Mutating an antibody Fv against RlpA

An aspartate sits on a loop of RlpA, a lone acidic residue in a site bordered by lysines and arginines. RlpA, the target here, is an endolytic peptidoglycan transglycosylase from Pseudomonadota, and the binder was an antibody Fv. Every structure and outcome below came from computational prediction, and none was measured in a laboratory.

Target sequence: MHWTGWLASGLALTCGIASADAATQGPKRFSGIAAFYDTNYAGRTASGERYDPNKFTAAHRTLPFGTRLRVVDTRTKRSVVVVINDRGPFTKGRVIDLSLAAAKALRMTTRGLIKVTAIEQPAAFTTAAKPQAR

Starting Fv: VH: DVQLKQSGPGLVQPSQSLSITCTVSGFSLTSASVHWVRQSPGKGLEWLGVIWGNGDKIYNAAFISRLTISKDNSKSQVFFKMNSLQANDTGIYYCGRTGNNRNIDYWGQGTSVTVSS VL: DIQMTQTTSSLSASLGDRVTISCRASQDILGALNWYQQKPDGTVKLLIYYTDDLYSGVPSRFSGSGSGTDYSLTISNLEQEDIATYFCQQGVSSLRTFGGGTKLEIK

A model of the two together, with the target as the first chain:
Amino acid sequence: MHWTGWLASGLALTCGIASADAATQGPKRFSGIAAFYDTNYAGRTASGERYDPNKFTAAHRTLPFGTRLRVVDTRTKRSVVVVINDRGPFTKGRVIDLSLAAAKALRMTTRGLIKVTAIEQPAAFTTAAKPQAR
Amino acid sequence: DVQLKQSGPGLVQPSQSLSITCTVSGFSLTSASVHWVRQSPGKGLEWLGVIWGNGDKIYNAAFISRLTISKDNSKSQVFFKMNSLQANDTGIYYCGRTGNNRNIDYWGQGTSVTVSS
Amino acid sequence: DIQMTQTTSSLSASLGDRVTISCRASQDILGALNWYQQKPDGTVKLLIYYTDDLYSGVPSRFSGSGSGTDYSLTISNLEQEDIATYFCQQGVSSLRTFGGGTKLEIK
Repeated sequence: MHWTGWLASGLALTCGIASADAATQGPKRFSGIAAFYDTNYAGRTASGERYDPNKFTAAHRTLPFGTRLRVVDTRTKRSVVVVINDRGPFTKGRVIDLSLAAAKALRMTTRGLIKVTAIEQPAAFTTAAKPQAR
Repeated sequence: DVQLKQSGPGLVQPSQSLSITCTVSGFSLTSASVHWVRQSPGKGLEWLGVIWGNGDKIYNAAFISRLTISKDNSKSQVFFKMNSLQANDTGIYYCGRTGNNRNIDYWGQGTSVTVSS
Repeated sequence: DIQMTQTTSSLSASLGDRVTISCRASQDILGALNWYQQKPDGTVKLLIYYTDDLYSGVPSRFSGSGSGTDYSLTISNLEQEDIATYFCQQGVSSLRTFGGGTKLEIK
């Protein structure tokens, strides 16, 4: 008939083990094509913040909001640190969309699309967040 | 039903200014950028510039001294002005929308411009 | 500037034919290649974006391919309505650049 051991085993333990494994992993690293917000829209990001083109932020499909990434242009070796506050890009081959300020810091706004490597940075200390735009 | 409708004069005297209004519907000018492209017999399709959702602009360096792009978000209008036209500025001038796909997915009908001597 | 080259400026073909239009970039454009159709009345429509993604409402007889610097547009089963000029355009740099166009005629 039905296996009661299957149901009980499936629910109790997997969350704790997954959390512990995530805590011990080294920083995530990924590569691909970066773009930037060249519409430079005046709306809200997926995190609910208003998009601020002067802040160093980025979009990623799945990384948690607040994740810090060092984004390295593989050709020039320029880098910038961004905070994930949005979702996307959904275009194949693109792995990150940068804010205008981040794109300017990489000097990529004329080139447009660039190849990057992104490296997850350690979480910042949990001090009080700076006051941000309302 | 995204649309871009263009208006403006078709015949311009040498050294005068060209003004074209691109009126958009079916999207907000705060959520997309509008590009300007011209087609001429000698140069084919030539990108002129863009106005972004937040109002920032980039111009093709060859036109920056005589080109102004502006907009009125509440009227859904983008304005194109180019000064000091000469005969080689004759062509068809287009406005076009792009979102976040780095293409021009909707085009205006074009404004045919003739600079007579 | 990224230069886009369409070496064939005009092409004649018969109804039902399969035609291929080539486009070459002066440098790697990372697959960011778009195709446009300009009808004789001057109207312009996006056909294909990012090399091979068909834009909404475009017939499936249109297809794109390529990588790096070399790209192509293929029209299978050519129809009368396909009389147009076809332009490629790179979407890598913020300065958009276009190929010279390939005029397609039905003989």

Numbering is sequential along each chain rather than by an antibody scheme. Binder residues carry the prefix VH or VL, and unprefixed residues belong to the target. Each mutant was compared with the parent sequence, meaning the best design up to that point.

In the starting model, the aspartate, Asp38, formed salt bridges with VH Arg102 and VL Arg96. CDR-H2 lay against Phe36, Asn40 and Leu100, CDR-L3 followed the backbone from Thr109 to Leu113, and CDR-L1 covered Ile33, Leu113 and Lys115. CDR-L2 met Thr91, Lys92 and Arg94.

Against the starting sequence, VH N54V was predicted to make a better binder. In CDR-H2, the asparagine had rested on Asn40 alone, whereas valine also reached Thr39 and Leu100. VH Thr30 gained a backbone hydrogen bond with Asn40, and VH Gly53 gained one with Asp38. A compact nonpolar side chain probably seated the loop better, outweighing losses that included the salt bridge from VH Arg102 to Asp38. This mutant became the parent sequence.

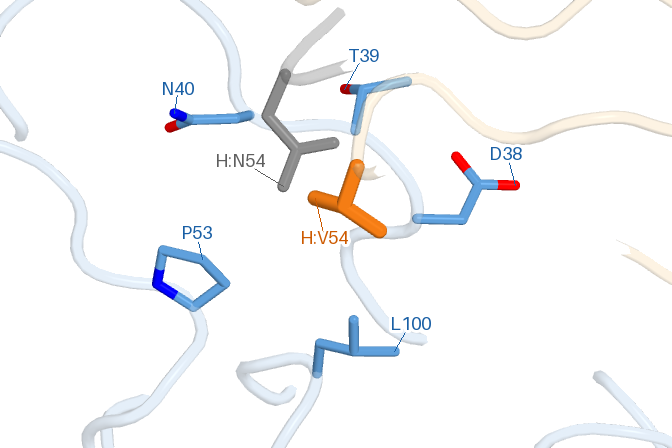
VH N54V beside Asp38, Thr39, Asn40 and Leu100, with the old side chain in gray, the new one in orange and target residues in blue. Only one of the repeated predictions is pictured each time, with dashes for its possible hydrogen bonds; some don't hold up in repeat predictions, and the text doesn't count them.

For VL Y50K, the computed result was a large loss of binding relative to the parent sequence. The CDR-L2 tyrosine had lain against Thr91 and Lys92, but with lysine the complex could not be modelled reliably. A positive charge so near Lys92 and Arg94 may have been repelled. The mutation was dropped.

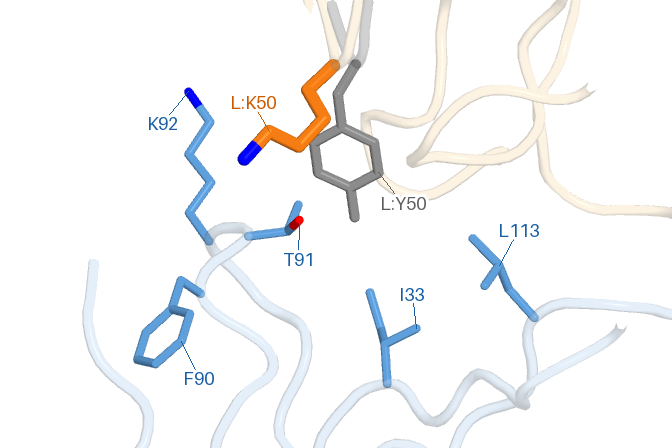
VL Y50K laid onto the pose of the parent sequence, near Thr91 and Lys92.

There was reason to expect that VH S31A+G53L made binding weaker. Position 31 in CDR-H1 only skimmed the target with either side chain. In CDR-H2, leucine gave up the glycine's backbone bond with Asp38 and merely brushed Tyr37. VH Ser33 and VH Thr98 found new contacts, but VH Thr30 lost its bond to Asn40 and VH Val54 left Thr39. Leucine may have crowded the loop, although the mutations were not tested apart. Neither was kept.

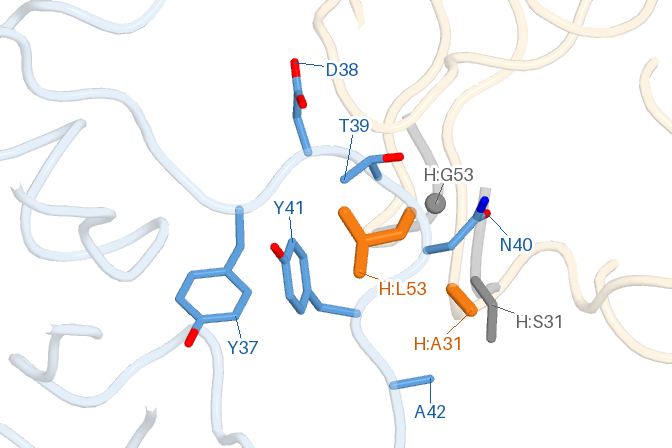
VH S31A+G53L with the target stretch from Tyr37 to Ala42.

The complex bearing VL D52E was likely about as tight as that of the parent sequence. Aspartate and glutamate at this CDR-L2 position both formed a salt bridge with Lys92, whose flexible side chain could presumably accommodate either length. The aspartate stayed.

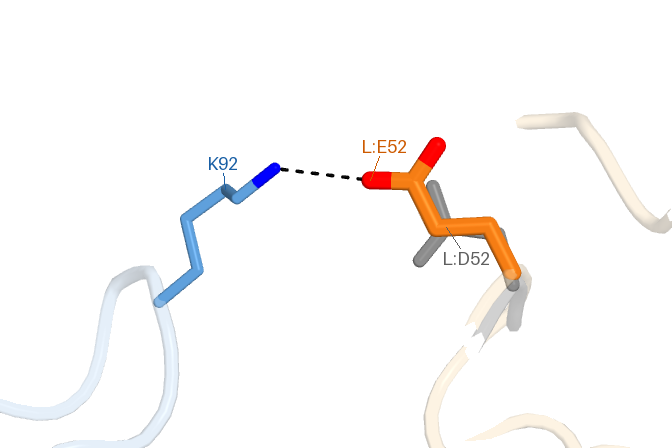
VL D52E next to Lys92.

The sequence containing VL S94T was modelled as binding more loosely. Threonine preserved the CDR-L3 serine's contacts with Thr109 and Thr110 and added a hydrogen bond to the Thr110 backbone. Elsewhere, however, VH Thr30 parted from Asn40, VH Val54 from Leu100 and VL Tyr50 from Lys92. The extra methyl group may have shifted the whole Fv, so that a local gain cost contacts farther away. Serine was retained.

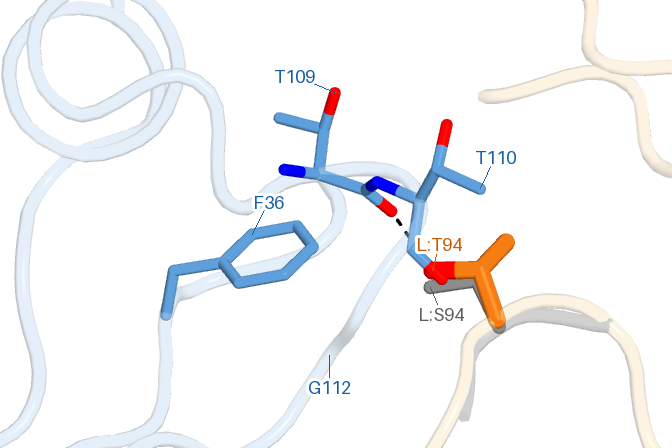
VL S94T with Phe36, Thr109, Thr110 and Gly112.

The predicted effect of VH W52R on affinity was detrimental. The CDR-H2 tryptophan had spread across Phe36, Asp38, Leu100 and Thr109. Arginine replaced this with a salt bridge to Asp38, and VH Arg102 and VL Arg96 paired with the same aspartate. Meanwhile VH Thr30, Gly53 and Val54 each lost contact with part of the Asp38 loop. Additional ion pairs apparently could not make up for a broad aromatic surface, and the tryptophan stayed.

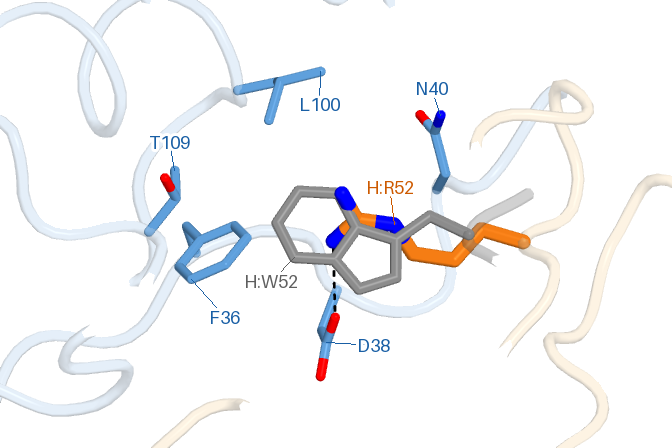
VH W52R among Phe36, Asp38, Asn40, Leu100 and Thr109.

Against the parent sequence, VL S93K was predicted to make a much poorer binder. The CDR-L3 serine had hydrogen-bonded to the backbone of Thr110, and the mutant yielded no dependable binding geometry. Lysine probably fitted this close approach badly, and its charge may have been unwelcome beside Arg111. It was not carried forward.

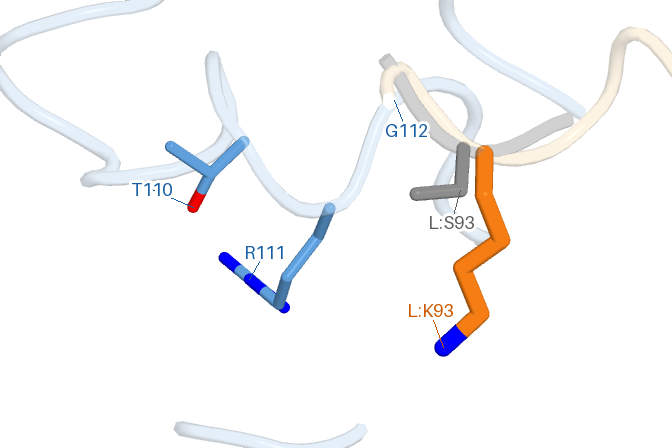
VL S93K near Thr110, Arg111 and Gly112.

For VH T30V+R102G with VL G91R, the computed result was a steep loss of binding. In the parent sequence, VH Thr30 had bonded to Asn40 through its backbone, VH Arg102 in CDR-H3 had leaned on Leu113, and VL Gly91 in CDR-L3 had grazed that same leucine. The mutant's placement was too uncertain to interpret. Removing one large side chain and inserting another could have disrupted the fit around Leu113, but no single mutation could be blamed. All were discarded.

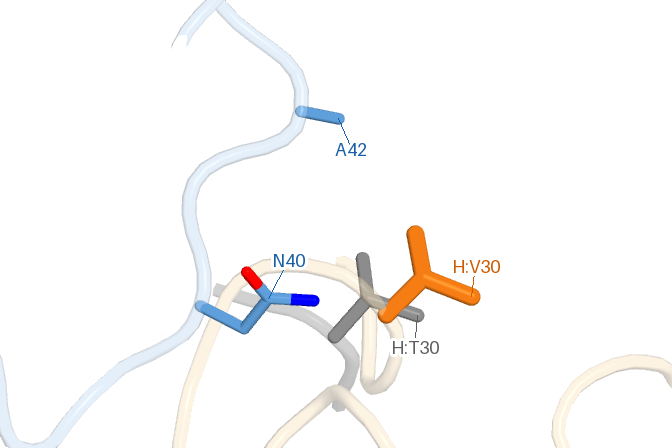
The VH T30V mutation with Asn40 and Ala42.

There was reason to expect that VH I58V plus VL Y50F made binding far weaker. The CDR-H2 isoleucine had only a marginal contact with Thr109, while the tyrosine had rested on Thr91 and Lys92. No trustworthy complex emerged. Loss of the tyrosine hydroxyl may have mattered, but the contacts did not explain so large an effect from such conservative changes. The parent sequence stood.

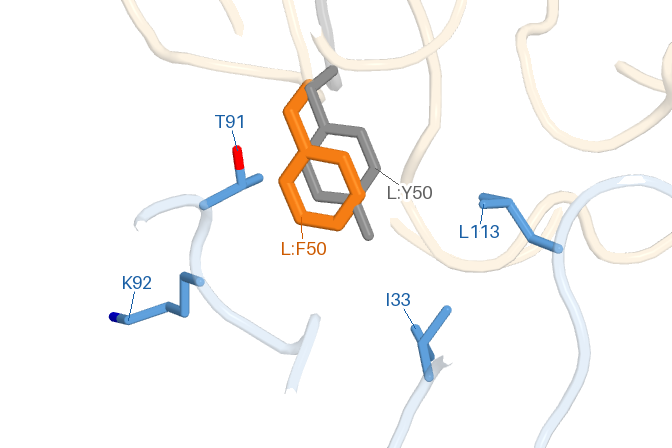
The VL Y50F mutation near Ile33, Thr91, Lys92 and Leu113.

The complex bearing VH D56F plus VL L30A was likely much looser than that of the parent sequence. The CDR-H2 aspartate had formed a salt bridge with Lys104, and the CDR-L1 leucine had covered Ile33 and Leu113. The mutant could not be positioned with any certainty. Phenylalanine cannot pair with a charge and alanine offers little nonpolar surface, so either change could have been responsible. Both were left behind.

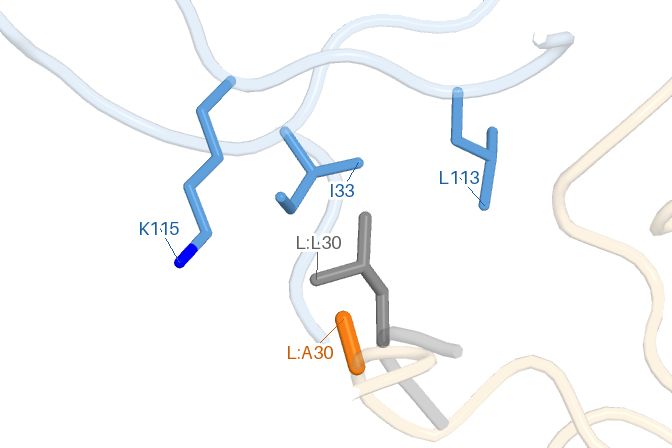
The VL L30A mutation facing Ile33, Leu113 and Lys115.

The sequence containing VL L30F+V92A was modelled as binding more tightly. Phenylalanine kept the leucine's contacts with Ile33 and Leu113 and extended to Lys115. In CDR-L3, alanine gave up the valine's packing against Leu113 but preserved the backbone hydrogen bond to it. The smaller residue may have made room for the ring, though only the pair was tested. This became the new parent sequence.

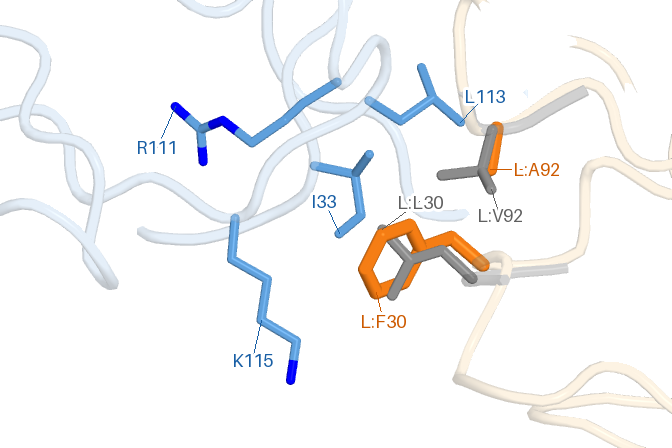
VL L30F+V92A with Ile33, Arg111, Leu113 and Lys115.

The predicted effect of VH D56E with VL G31N+Y50T on affinity was beneficial. Glutamate maintained the salt bridge with Lys104, and VL position 31 in CDR-L1 made no consistent contact before or after. Threonine still lay against Thr91 but lacked the hydrogen bond that the tyrosine had by then formed with the Lys92 backbone. These contacts did not explain the gain, although they suggested that an aromatic ring was not essential at VL position 50. All three mutations entered the parent sequence.

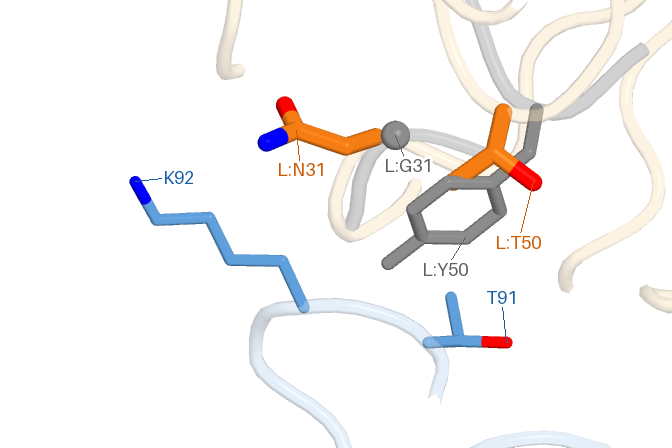
The VL Y50T and G31N mutations near Thr91 and Lys92.

Against the parent sequence, VH S31R plus VL G91N was predicted to make a poorer binder. Both positions stayed on the fringe of the interface, the first near Thr39 and the second near Leu113. VH Ser33 gained a hydrogen bond to the Asp38 backbone, but VH Thr30 and Gly53 lost their backbone bonds, VH Val54 left Thr39, and VH Arg102 came close to the like-charged Arg94. The added bulk may have displaced the Fv without supplying useful packing. The pair was dropped.

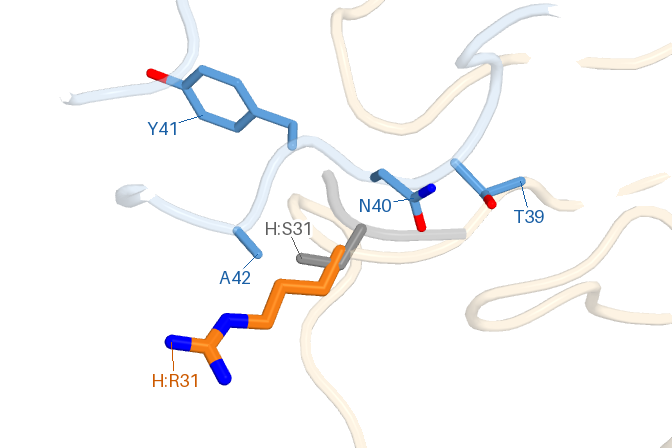
The VH S31R mutation beside Thr39, Asn40, Tyr41 and Ala42.

For VL F30L+T50Q+A92V, the computed result was a loss of binding. Leucine touched the same residues as phenylalanine, valine regained its packing on Leu113, and glutamine added a hydrogen bond to the Lys92 backbone. The contacts alone therefore gave no reason for the decline. Two of the mutations reversed an earlier favorable pair, which was consistent with that pair fitting better, but glutamine may also have contributed. The parent sequence was unchanged.

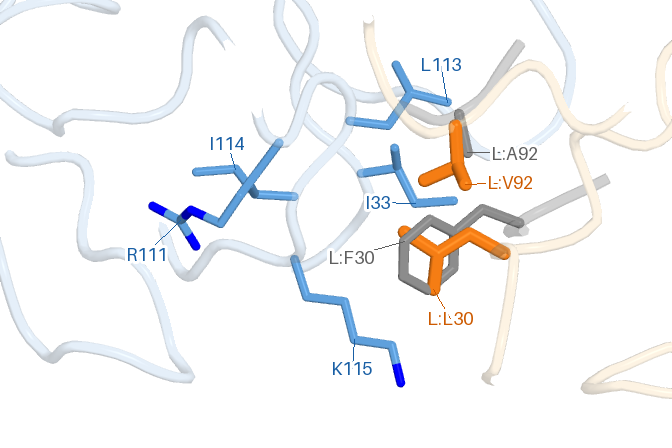
The VL F30L and A92V mutations with Ile33, Arg111, Leu113, Ile114 and Lys115.

There was reason to expect that VL S93D made binding weaker. Aspartate lost the serine's hydrogen bond to the Thr110 backbone and lay against Arg111 without forming a salt bridge. VH Arg102 paired with Asp38 again, while contacts from VH Thr30, Gly53 and Val54 to that loop fell away. Since both lysine and aspartate fared worse here, the position probably depended on serine's small size and hydroxyl more than on charge. Serine stayed.

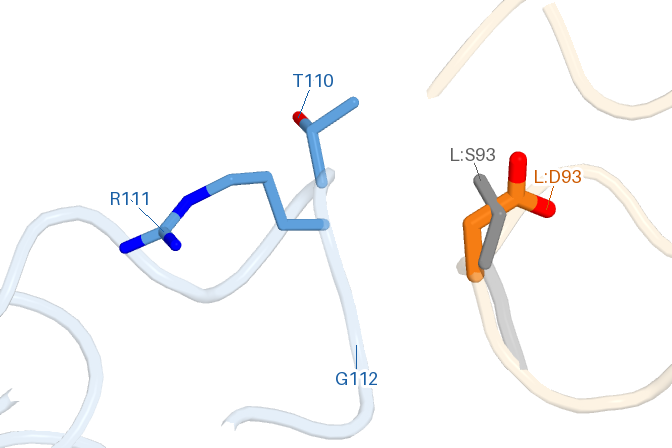
VL S93D beside Thr110, Arg111 and Gly112.

The best design overall carried VH N54V+D56E and VL L30F+G31N+Y50T+V92A. It was predicted to bind far better than the starting Fv, and its interface was modelled with confidence.

Final Fv: VH: DVQLKQSGPGLVQPSQSLSITCTVSGFSLTSASVHWVRQSPGKGLEWLGVIWGVGEKIYNAAFISRLTISKDNSKSQVFFKMNSLQANDTGIYYCGRTGNNRNIDYWGQGTSVTVSS VL: DIQMTQTTSSLSASLGDRVTISCRASQDIFNALNWYQQKPDGTVKLLIYTTDDLYSGVPSRFSGSGSGTDYSLTISNLEQEDIATYFCQQGASSLRTFGGGTKLEIK

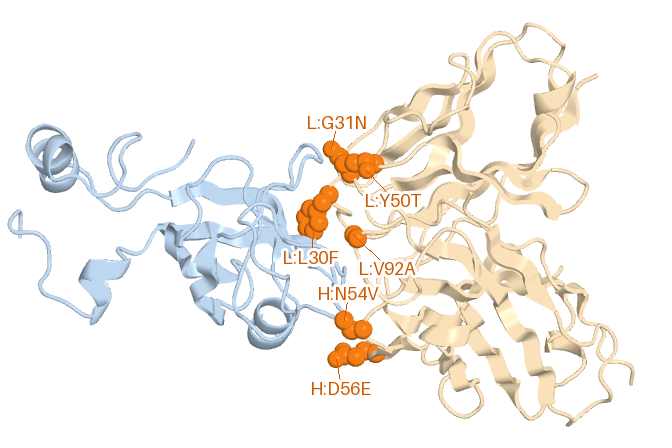
The whole final complex, with the target in pale blue, the binder in pale orange and the side chains that differ from the start as orange spheres.

The predictions favored a binder that met the Asp38 loop with close packing and backbone hydrogen bonds. That meant tryptophan at VH 52 over Phe36, a compact nonpolar residue at VH 54 against Thr39, Asn40 and Leu100, and backbone bonds from VH Thr30 and Gly53. An acidic residue at VH 56 paired with Lys104. On the other side, the favored combination was phenylalanine at VL 30 over Ile33, Leu113 and Lys115, alanine at VL 92, and serines at VL 93 and 94 along the backbone of Thr109 and Thr110. VH Arg102 rested on Arg94 and Leu113, while VH Asn101 and a small polar residue at VL 50 met Thr91.

The predictions disfavored lysine facing the basic surfaces near Lys92 and Arg111, larger or charged replacements for the CDR-L3 serines, and combinations that added bulk at VH 31, VH 53 or VL 91. They also argued against trading packing for salt bridges to Asp38, since the best design was modelled without any such bridge.